Interviewer: What surface does this antibody Fv cover on its target, a Tubby C-terminal domain-containing protein from Bacillaceae?

The target sequence is: MTSYTYQLPFYRGRLKPIEIFDDQQQKLGSFQRYYRNTIQKIIDRVMGYDFALNVRSLDADHQLICELMEEMHFKSWLRTTWKGYSRNLGDFTLHDKSKIKTHPRMEVHTSVGDTYLIQKDFADRRVWFKDKDGRTLAEVTYDKIMPPQTINIHLHSSELQVYEAAVLYYILSMKY

The starting design is: VH: EVKLQESGGGLVQPGGSLKLSCATSGFTVSEHMMYWVRQTPEKRLEWVAYITRFTALTYYPDTVKGRFTISRDNAKNTLYLQMSRLKSEDTAMYYCARTAVAGSIAYWGQGTTVTVSS VL: DIVLTQSPSSLSASLGDTITITCHASQNINTFISWYQQKPGNIPKLLIYKSSRLNTGVPSRFSGSGSGTGFTLTISSLQPEDIATYYCQQYQSYPKTFGGGTKLEIK

Folding the sequences together gives this model.
Amino acid sequence: MTSYTYQLPFYRGRLKPIEIFDDQQQKLGSFQRYYRNTIQKIIDRVMGYDFALNVRSLDADHQLICELMEEMHFKSWLRTTWKGYSRNLGDFTLHDKSKIKTHPRMEVHTSVGDTYLIQKDFADRRVWFKDKDGRTLAEVTYDKIMPPQTINIHLHSSELQVYEAAVLYYILSMKY
Amino acid sequence: EVKLQESGGGLVQPGGSLKLSCATSGFTVSEHMMYWVRQTPEKRLEWVAYITRFTALTYYPDTVKGRFTISRDNAKNTLYLQMSRLKSEDTAMYYCARTAVAGSIAYWGQGTTVTVSS
Amino acid sequence: DIVLTQSPSSLSASLGDTITITCHASQNINTFISWYQQKPGNIPKLLIYKSSRLNTGVPSRFSGSGSGTGFTLTISSLQPEDIATYYCQQYQSYPKTFGGGTKLEIK
């Protein structure tokens, strides 16, 4: 198990990179919100940073490792899916499958058929990343209920990297 | 069916320019990481460019940075490599490529030959 | 740049043999390594990704292992169609780099 930390800021509209550290406090990279273009950025600001949720992670050399872009369904305006890419997973999609807001459930589906589940139960102060067989891949813990928070990511498997786990948890935390 | 077909190779003098094209079908070029890889006459394989999926970020090794530019035309479903200030060491078979699994390349075109000599 | 050193550079073996090809990385690349087969006159074909995962359609006599800096490709029960050059490739960091290749011939 390998552990990483980052500081989740109070302000939802923060666009500055959030730095990721290992258990020896060495900077491994960062993640940040981003926009498809300047028009999307302006609209998102006007809508209180609730129009688009796109997130990407970079390593310490500023190389892109993972990125997700939110999809919008015209018929229902549901914002429940993201298109993604990462060095580790290749192309994937992220789906919000939550039935109730106190029990978030998100699924990652890769182009090669792998499935990962991201889940939180109301009484559990941890967020779990699991494969389709229920094996724990990662867990996220935090020091308090509300930002600003210290977020800890504990990787139990090499199937996920911190650059993916940080981005995926950030999306869940912004929606729930 | 995924297909990639390169064109635009040929003989060019040192200092010259060429633009390679990669016509694609069976997928949308903007929906995947796209790559140019070259194979030298000595059979060495070298990465020369890639372009990311969503925001079209581009990356190059130092050997070609500033001389080569990768781009795509989504309307034509085509990937390009603009090469300038060509050197003899740029002589190679140039492949257009796409990722399929975990950042690895599973789809390669047939290649187009670039020969740089005086 | 991360340098990949393959050995041997060439190899001659008999049908039915088991052979190994090694790839050493100049830096830790975790499991971000792929193996390609290039038969004479053909384009490269992906065999192995993530150090040990077999690509779809690749015979089970091919296997890969290793993490960190040392990696191996193993071919068991060599067949005539295995005559090719084999390349390792890392995708841990940019620029993505290839090994120098290992030419396999069947006696």

Designer: It covers a patch of strands and neighbouring loops. The heavy-chain CDR-H2 loop lies over target strand residues E67, M69 and K83, while the light chain meets target loop residues Q63, R87 and N88. Numbering is sequential along each chain, with no antibody scheme. Every structure and outcome here is a computed prediction, not a laboratory measurement.

Interviewer: Could heavy-chain F54I give the binder a tighter hold?

Designer: No, the predicted hold stays similar. In CDR-H2, phenylalanine rests against target E67, M69 and K83, whereas isoleucine meets target R36 and M69. Heavy-chain R53 trades its bonds to target G84 and D91 for a salt bridge with E67, and heavy-chain Y59 loses its hydrogen bond to the target L64 backbone. These changes may offset one another. The starting design remains the current lead.

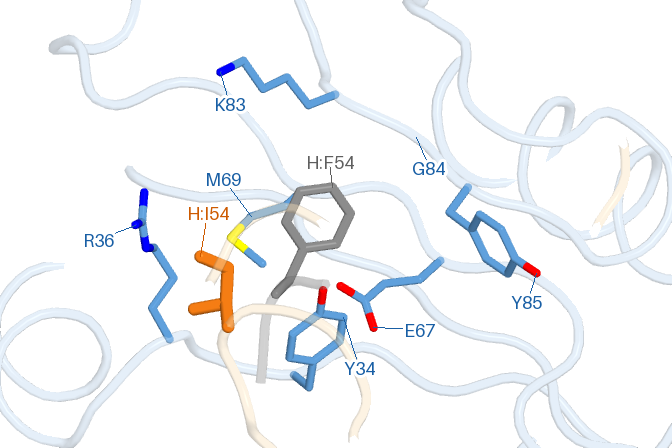
Heavy-chain F54I, with the old side chain gray, the new one orange, and target residues including R36, E67, M69 and K83 blue. In every panel, a dashed line is a polar contact in that particular model; the text goes by what most predictions agree on, which may be fewer bonds.

Interviewer: What's the binding outcome of light-chain S93H?

Designer: No meaningful shift is predicted. Neither serine nor histidine makes a lasting target contact from this CDR-L3 position, which probably explains it. Serine stays.

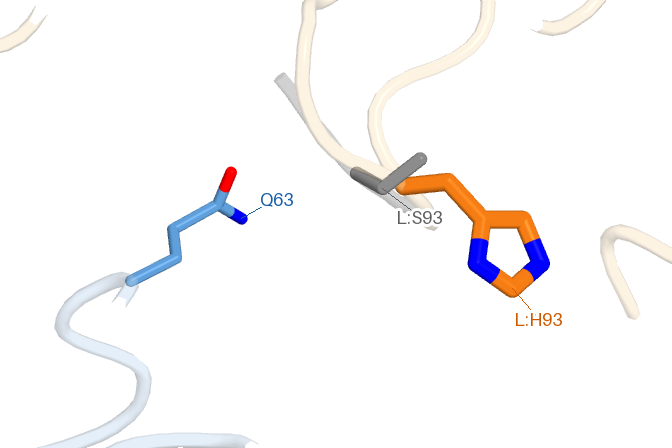
Light-chain S93H, shown with target Q63.

Interviewer: Does the heavy-chain E31D variant gain or lose affinity?

Designer: Neither; computed affinity is conserved. This CDR-H1 glutamate forms a salt bridge with target K83, which the shorter aspartate only grazes. The bridge seems to contribute little, and the swap is not kept.

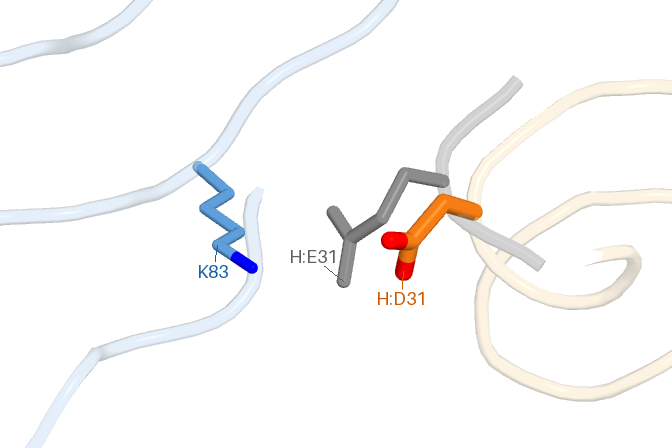
Heavy-chain E31D, shown with target K83.

Interviewer: Is light-chain Y94F beneficial for engaging the target?

Designer: Yes, it is predicted to be beneficial. Both rings lie against target Q63 from CDR-L3. With the hydroxyl gone, the light-chain Q92 backbone gains a hydrogen bond to target Q63, while the heavy-chain A100 backbone loses one to target S111. Perhaps the light-chain loop settles better without a hydroxyl to accommodate. This variant becomes the current lead.

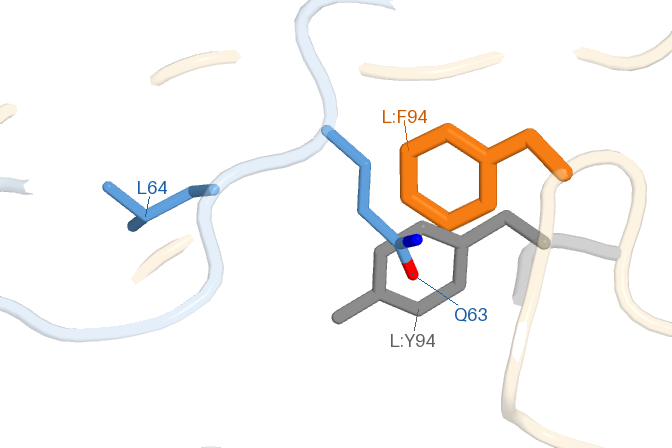
Light-chain Y94F, shown with target Q63 and L64.

Interviewer: Does light-chain Y91K disrupt association with the target?

Designer: Yes, modelled association is disrupted. The CDR-L3 tyrosine leans on target R87, while lysine instead hydrogen-bonds to that residue's backbone. Aromatic rings pair well with arginine, so replacing one with a positive charge likely costs more than the bond returns. Tyrosine stays.

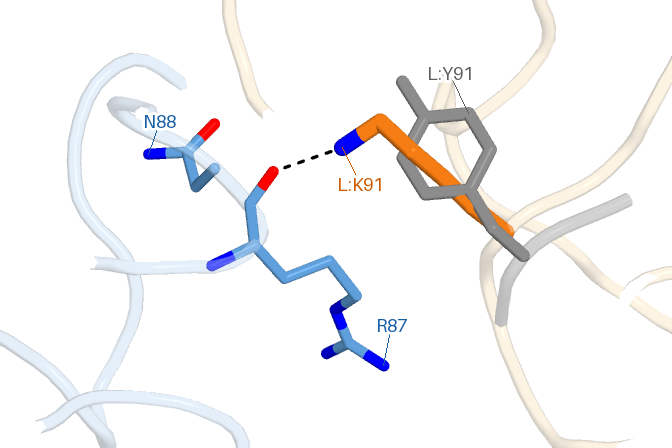
Light-chain Y91K, shown with target R87 and N88.

Interviewer: How do you rate light-chain S93N: helps, hurts, or neutral?

Designer: Neutral, by prediction. In the current lead this CDR-L3 serine only brushes target Q63, and asparagine does no more. The swap is set aside.

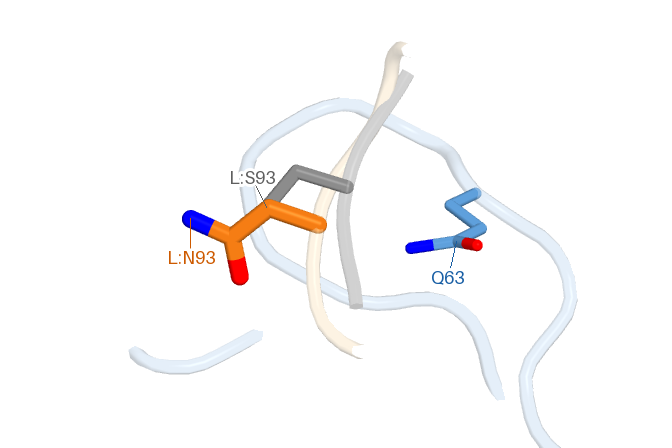
Light-chain S93N, shown with target Q63.

Interviewer: Could light-chain Y49F tighten the hold?

Designer: No, the expected hold stays similar. This framework position scarcely reaches target V112 with either ring, so the hydroxyl appears to matter little. The current lead is unchanged.

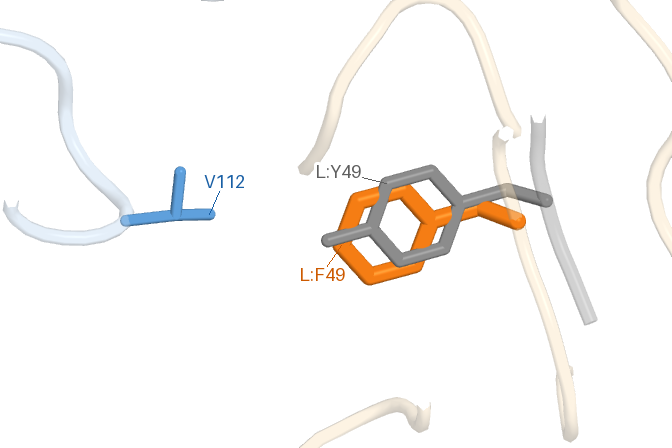
Light-chain Y49F, shown with target V112.

Interviewer: What happens to binding with heavy-chain L57R?

Designer: A reduction is predicted. The CDR-H2 leucine lightly touches target R56 and L64, and arginine brings its positive charge close to that of target R56. Heavy-chain R53 gains contacts with target E67, K83 and Y85, but heavy-chain F54 comes away from target K83, and heavy-chain Y59 loses its bond to the target L64 backbone. Charge repulsion plausibly unsettles the loop. Leucine stays.

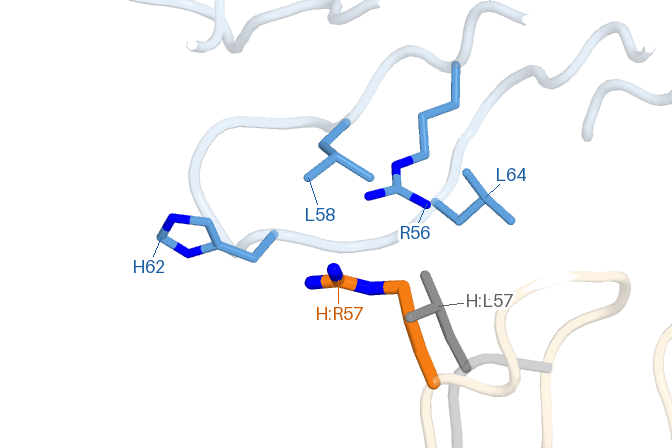
Heavy-chain L57R, shown with target R56, L58, H62 and L64.

Interviewer: Does heavy-chain T52K gain or lose affinity against the current lead?

Designer: It loses a great deal of predicted affinity. This CDR-H2 threonine nestles against target L64. The lysine variant has no reliable modelled placement on the target, so its contacts cannot explain the result. A long, charged side chain may simply not fit beside that leucine. The swap is dropped.

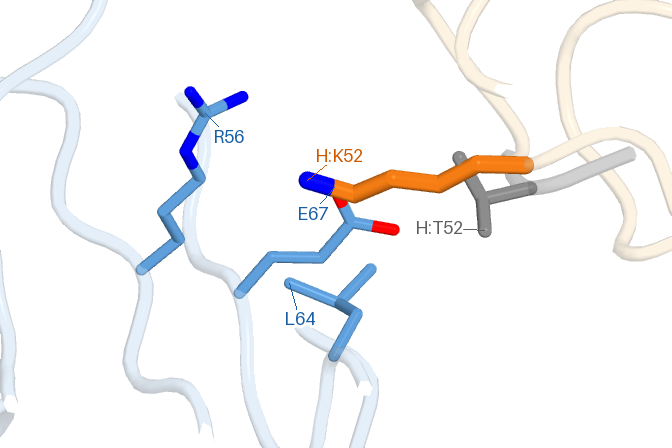
Heavy-chain T52K laid onto the earlier design's pose, shown with target R56, L64 and E67.

Interviewer: Can heavy-chain R53A be regarded as beneficial?

Designer: Yes, the prediction is a benefit. This CDR-H2 arginine hydrogen-bonds to the target G84 backbone and forms a salt bridge with target D91. Alanine gives those up, but its backbone bonds to target E67. Heavy-chain T55 exchanges a hydrogen bond to target R56 for backbone and side-chain bonds to E67, and heavy-chain E31 now presses against target K83. A small side chain may let the loop seat along the target strand. This variant becomes the current lead, retaining light-chain Y94F.

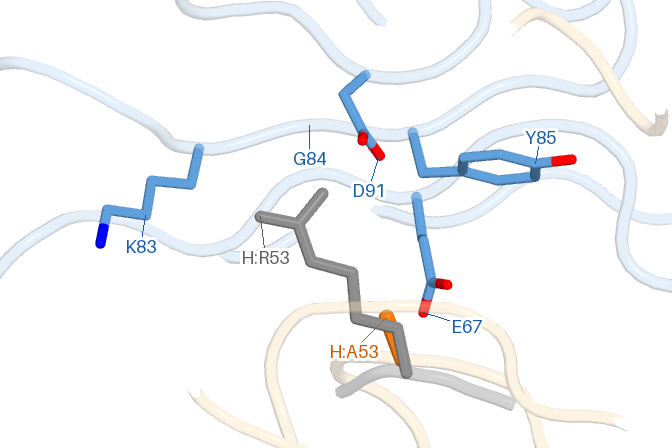
Heavy-chain R53A, shown with target E67, K83, G84, Y85 and D91.

Interviewer: Does light-chain Q92N disrupt association?

Designer: No, computed association is unaffected. This CDR-L3 position bonds to target Q63 and R87 through its backbone, and the shorter asparagine does likewise. Light-chain F94 loses its backbone bond to target Q63 at no apparent cost. Glutamine stays.

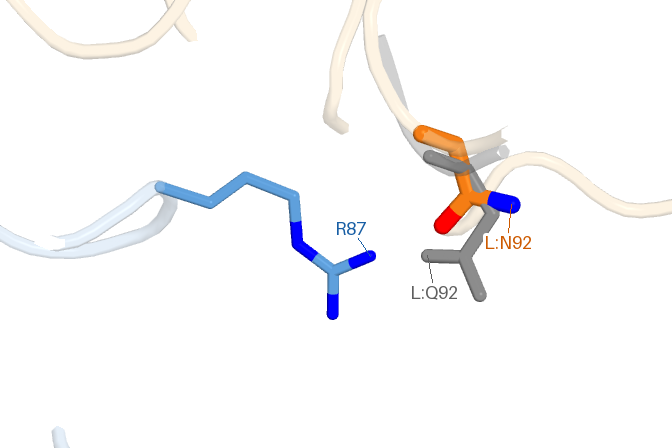
Light-chain Q92N, shown with target R87.

Interviewer: Does heavy-chain A53Y help, hurt, or make no difference?

Designer: It hurts predicted binding. Alanine offers a backbone bond to target E67, whereas tyrosine lies against target G84 and Y85 and hydrogen-bonds to the G84 backbone and D91. The light chain also gains contacts with target R87 and Q63. However, heavy-chain F54 loses its backbone bond to target E67 and its contact with G84, and heavy-chain L57 leaves target L64. As with arginine, a large side chain here seems to make its own contacts at the expense of the surrounding CDR-H2 loop. Alanine stays.

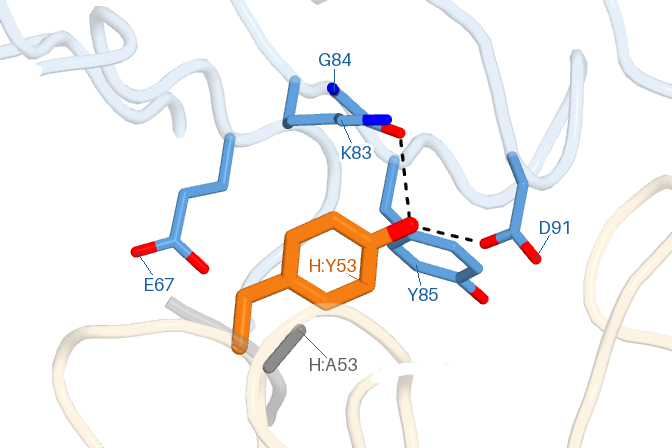
Heavy-chain A53Y, shown with target E67, K83, G84, Y85 and D91.

Interviewer: Could heavy-chain T52Q give a tighter hold?

Designer: No, the modelled hold is looser. Glutamine touches target L64 as threonine does, but heavy-chain L57 loses its contact there. Heavy-chain Y59 also loses its bond to the target H62 backbone and its contact with Q63. Together with the lysine variant, this suggests that long side chains here crowd CDR-H2. Threonine stays.

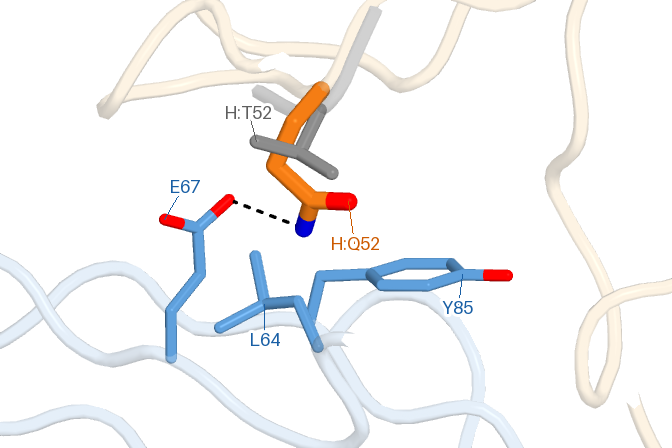
Heavy-chain T52Q, shown with target L64, E67 and Y85.

Interviewer: What's the binding outcome of light-chain F94A?

Designer: No meaningful shift is expected. In the current lead this CDR-L3 position bonds to target Q63 through its backbone, which alanine preserves. Light-chain K96 loses a hydrogen bond to target Q63, while heavy-chain A100 gains a backbone-to-backbone bond with target D91. The ring looks dispensable in this setting, consistent with the earlier gain coming from removal of the hydroxyl. The swap is not carried forward.

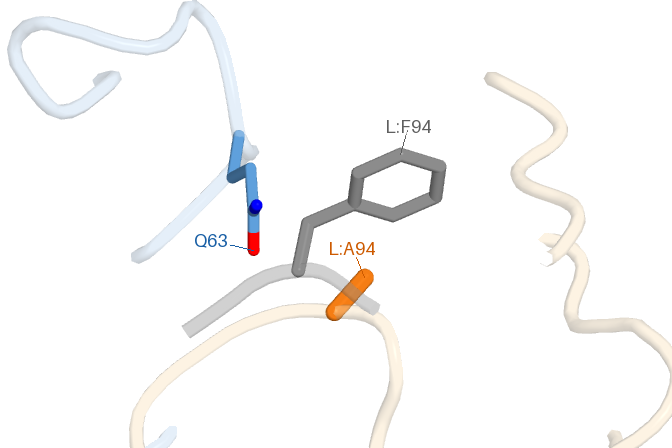
Light-chain F94A, shown with target Q63.

Interviewer: Which design comes out best overall?

Designer: The one carrying light-chain Y94F and heavy-chain R53A. Its predicted binding is far better than the starting design's, and its interface is modelled with confidence.

Its sequence is: VH: EVKLQESGGGLVQPGGSLKLSCATSGFTVSEHMMYWVRQTPEKRLEWVAYITAFTALTYYPDTVKGRFTISRDNAKNTLYLQMSRLKSEDTAMYYCARTAVAGSIAYWGQGTTVTVSS VL: DIVLTQSPSSLSASLGDTITITCHASQNINTFISWYQQKPGNIPKLLIYKSSRLNTGVPSRFSGSGSGTGFTLTISSLQPEDIATYYCQQYQSFPKTFGGGTKLEIK

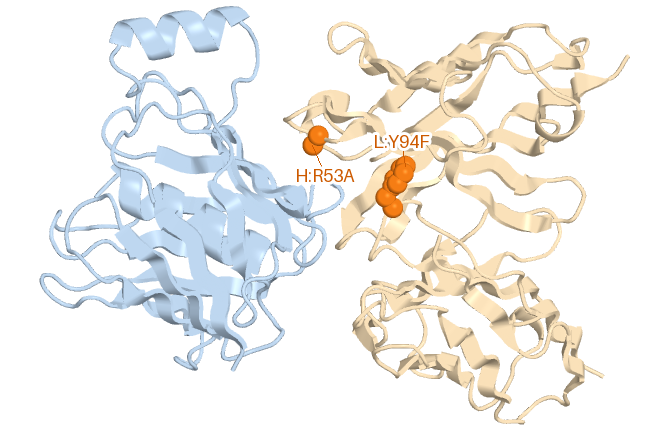
The whole final complex, with the target pale blue, the binder pale orange, and the side chains changed by light-chain Y94F and heavy-chain R53A as orange spheres.

Interviewer: What does this target want from a binder?

Designer: The predictions favor a CDR-H2 loop that hydrogen-bonds to target E67 through its backbone and the heavy-chain T55 side chain. On the heavy chain, they favor compact threonine at 52, small alanine at 53, and a hydrophobic residue at 54, where phenylalanine and isoleucine fare alike in the starting design. Heavy-chain L57 and Y59 cover the target loop around L64.

On the light chain, they favor aromatic Y91 against target R87, with F32 and K50 meeting target N88, although no swap probes that pair. Light-chain positions 92 and 94 appear to work mainly through the backbone: 92 accepts glutamine or asparagine, and 94 prefers phenylalanine to tyrosine while tolerating alanine. Light-chain 49 and 93 and heavy-chain 31 are indifferent to the swaps tried.

The predictions argue against long or bulky side chains at heavy-chain 52 and 53, even when they make attractive contacts of their own, and against positive charges at heavy-chain 57 and light-chain 91, beside target R56 and R87 respectively.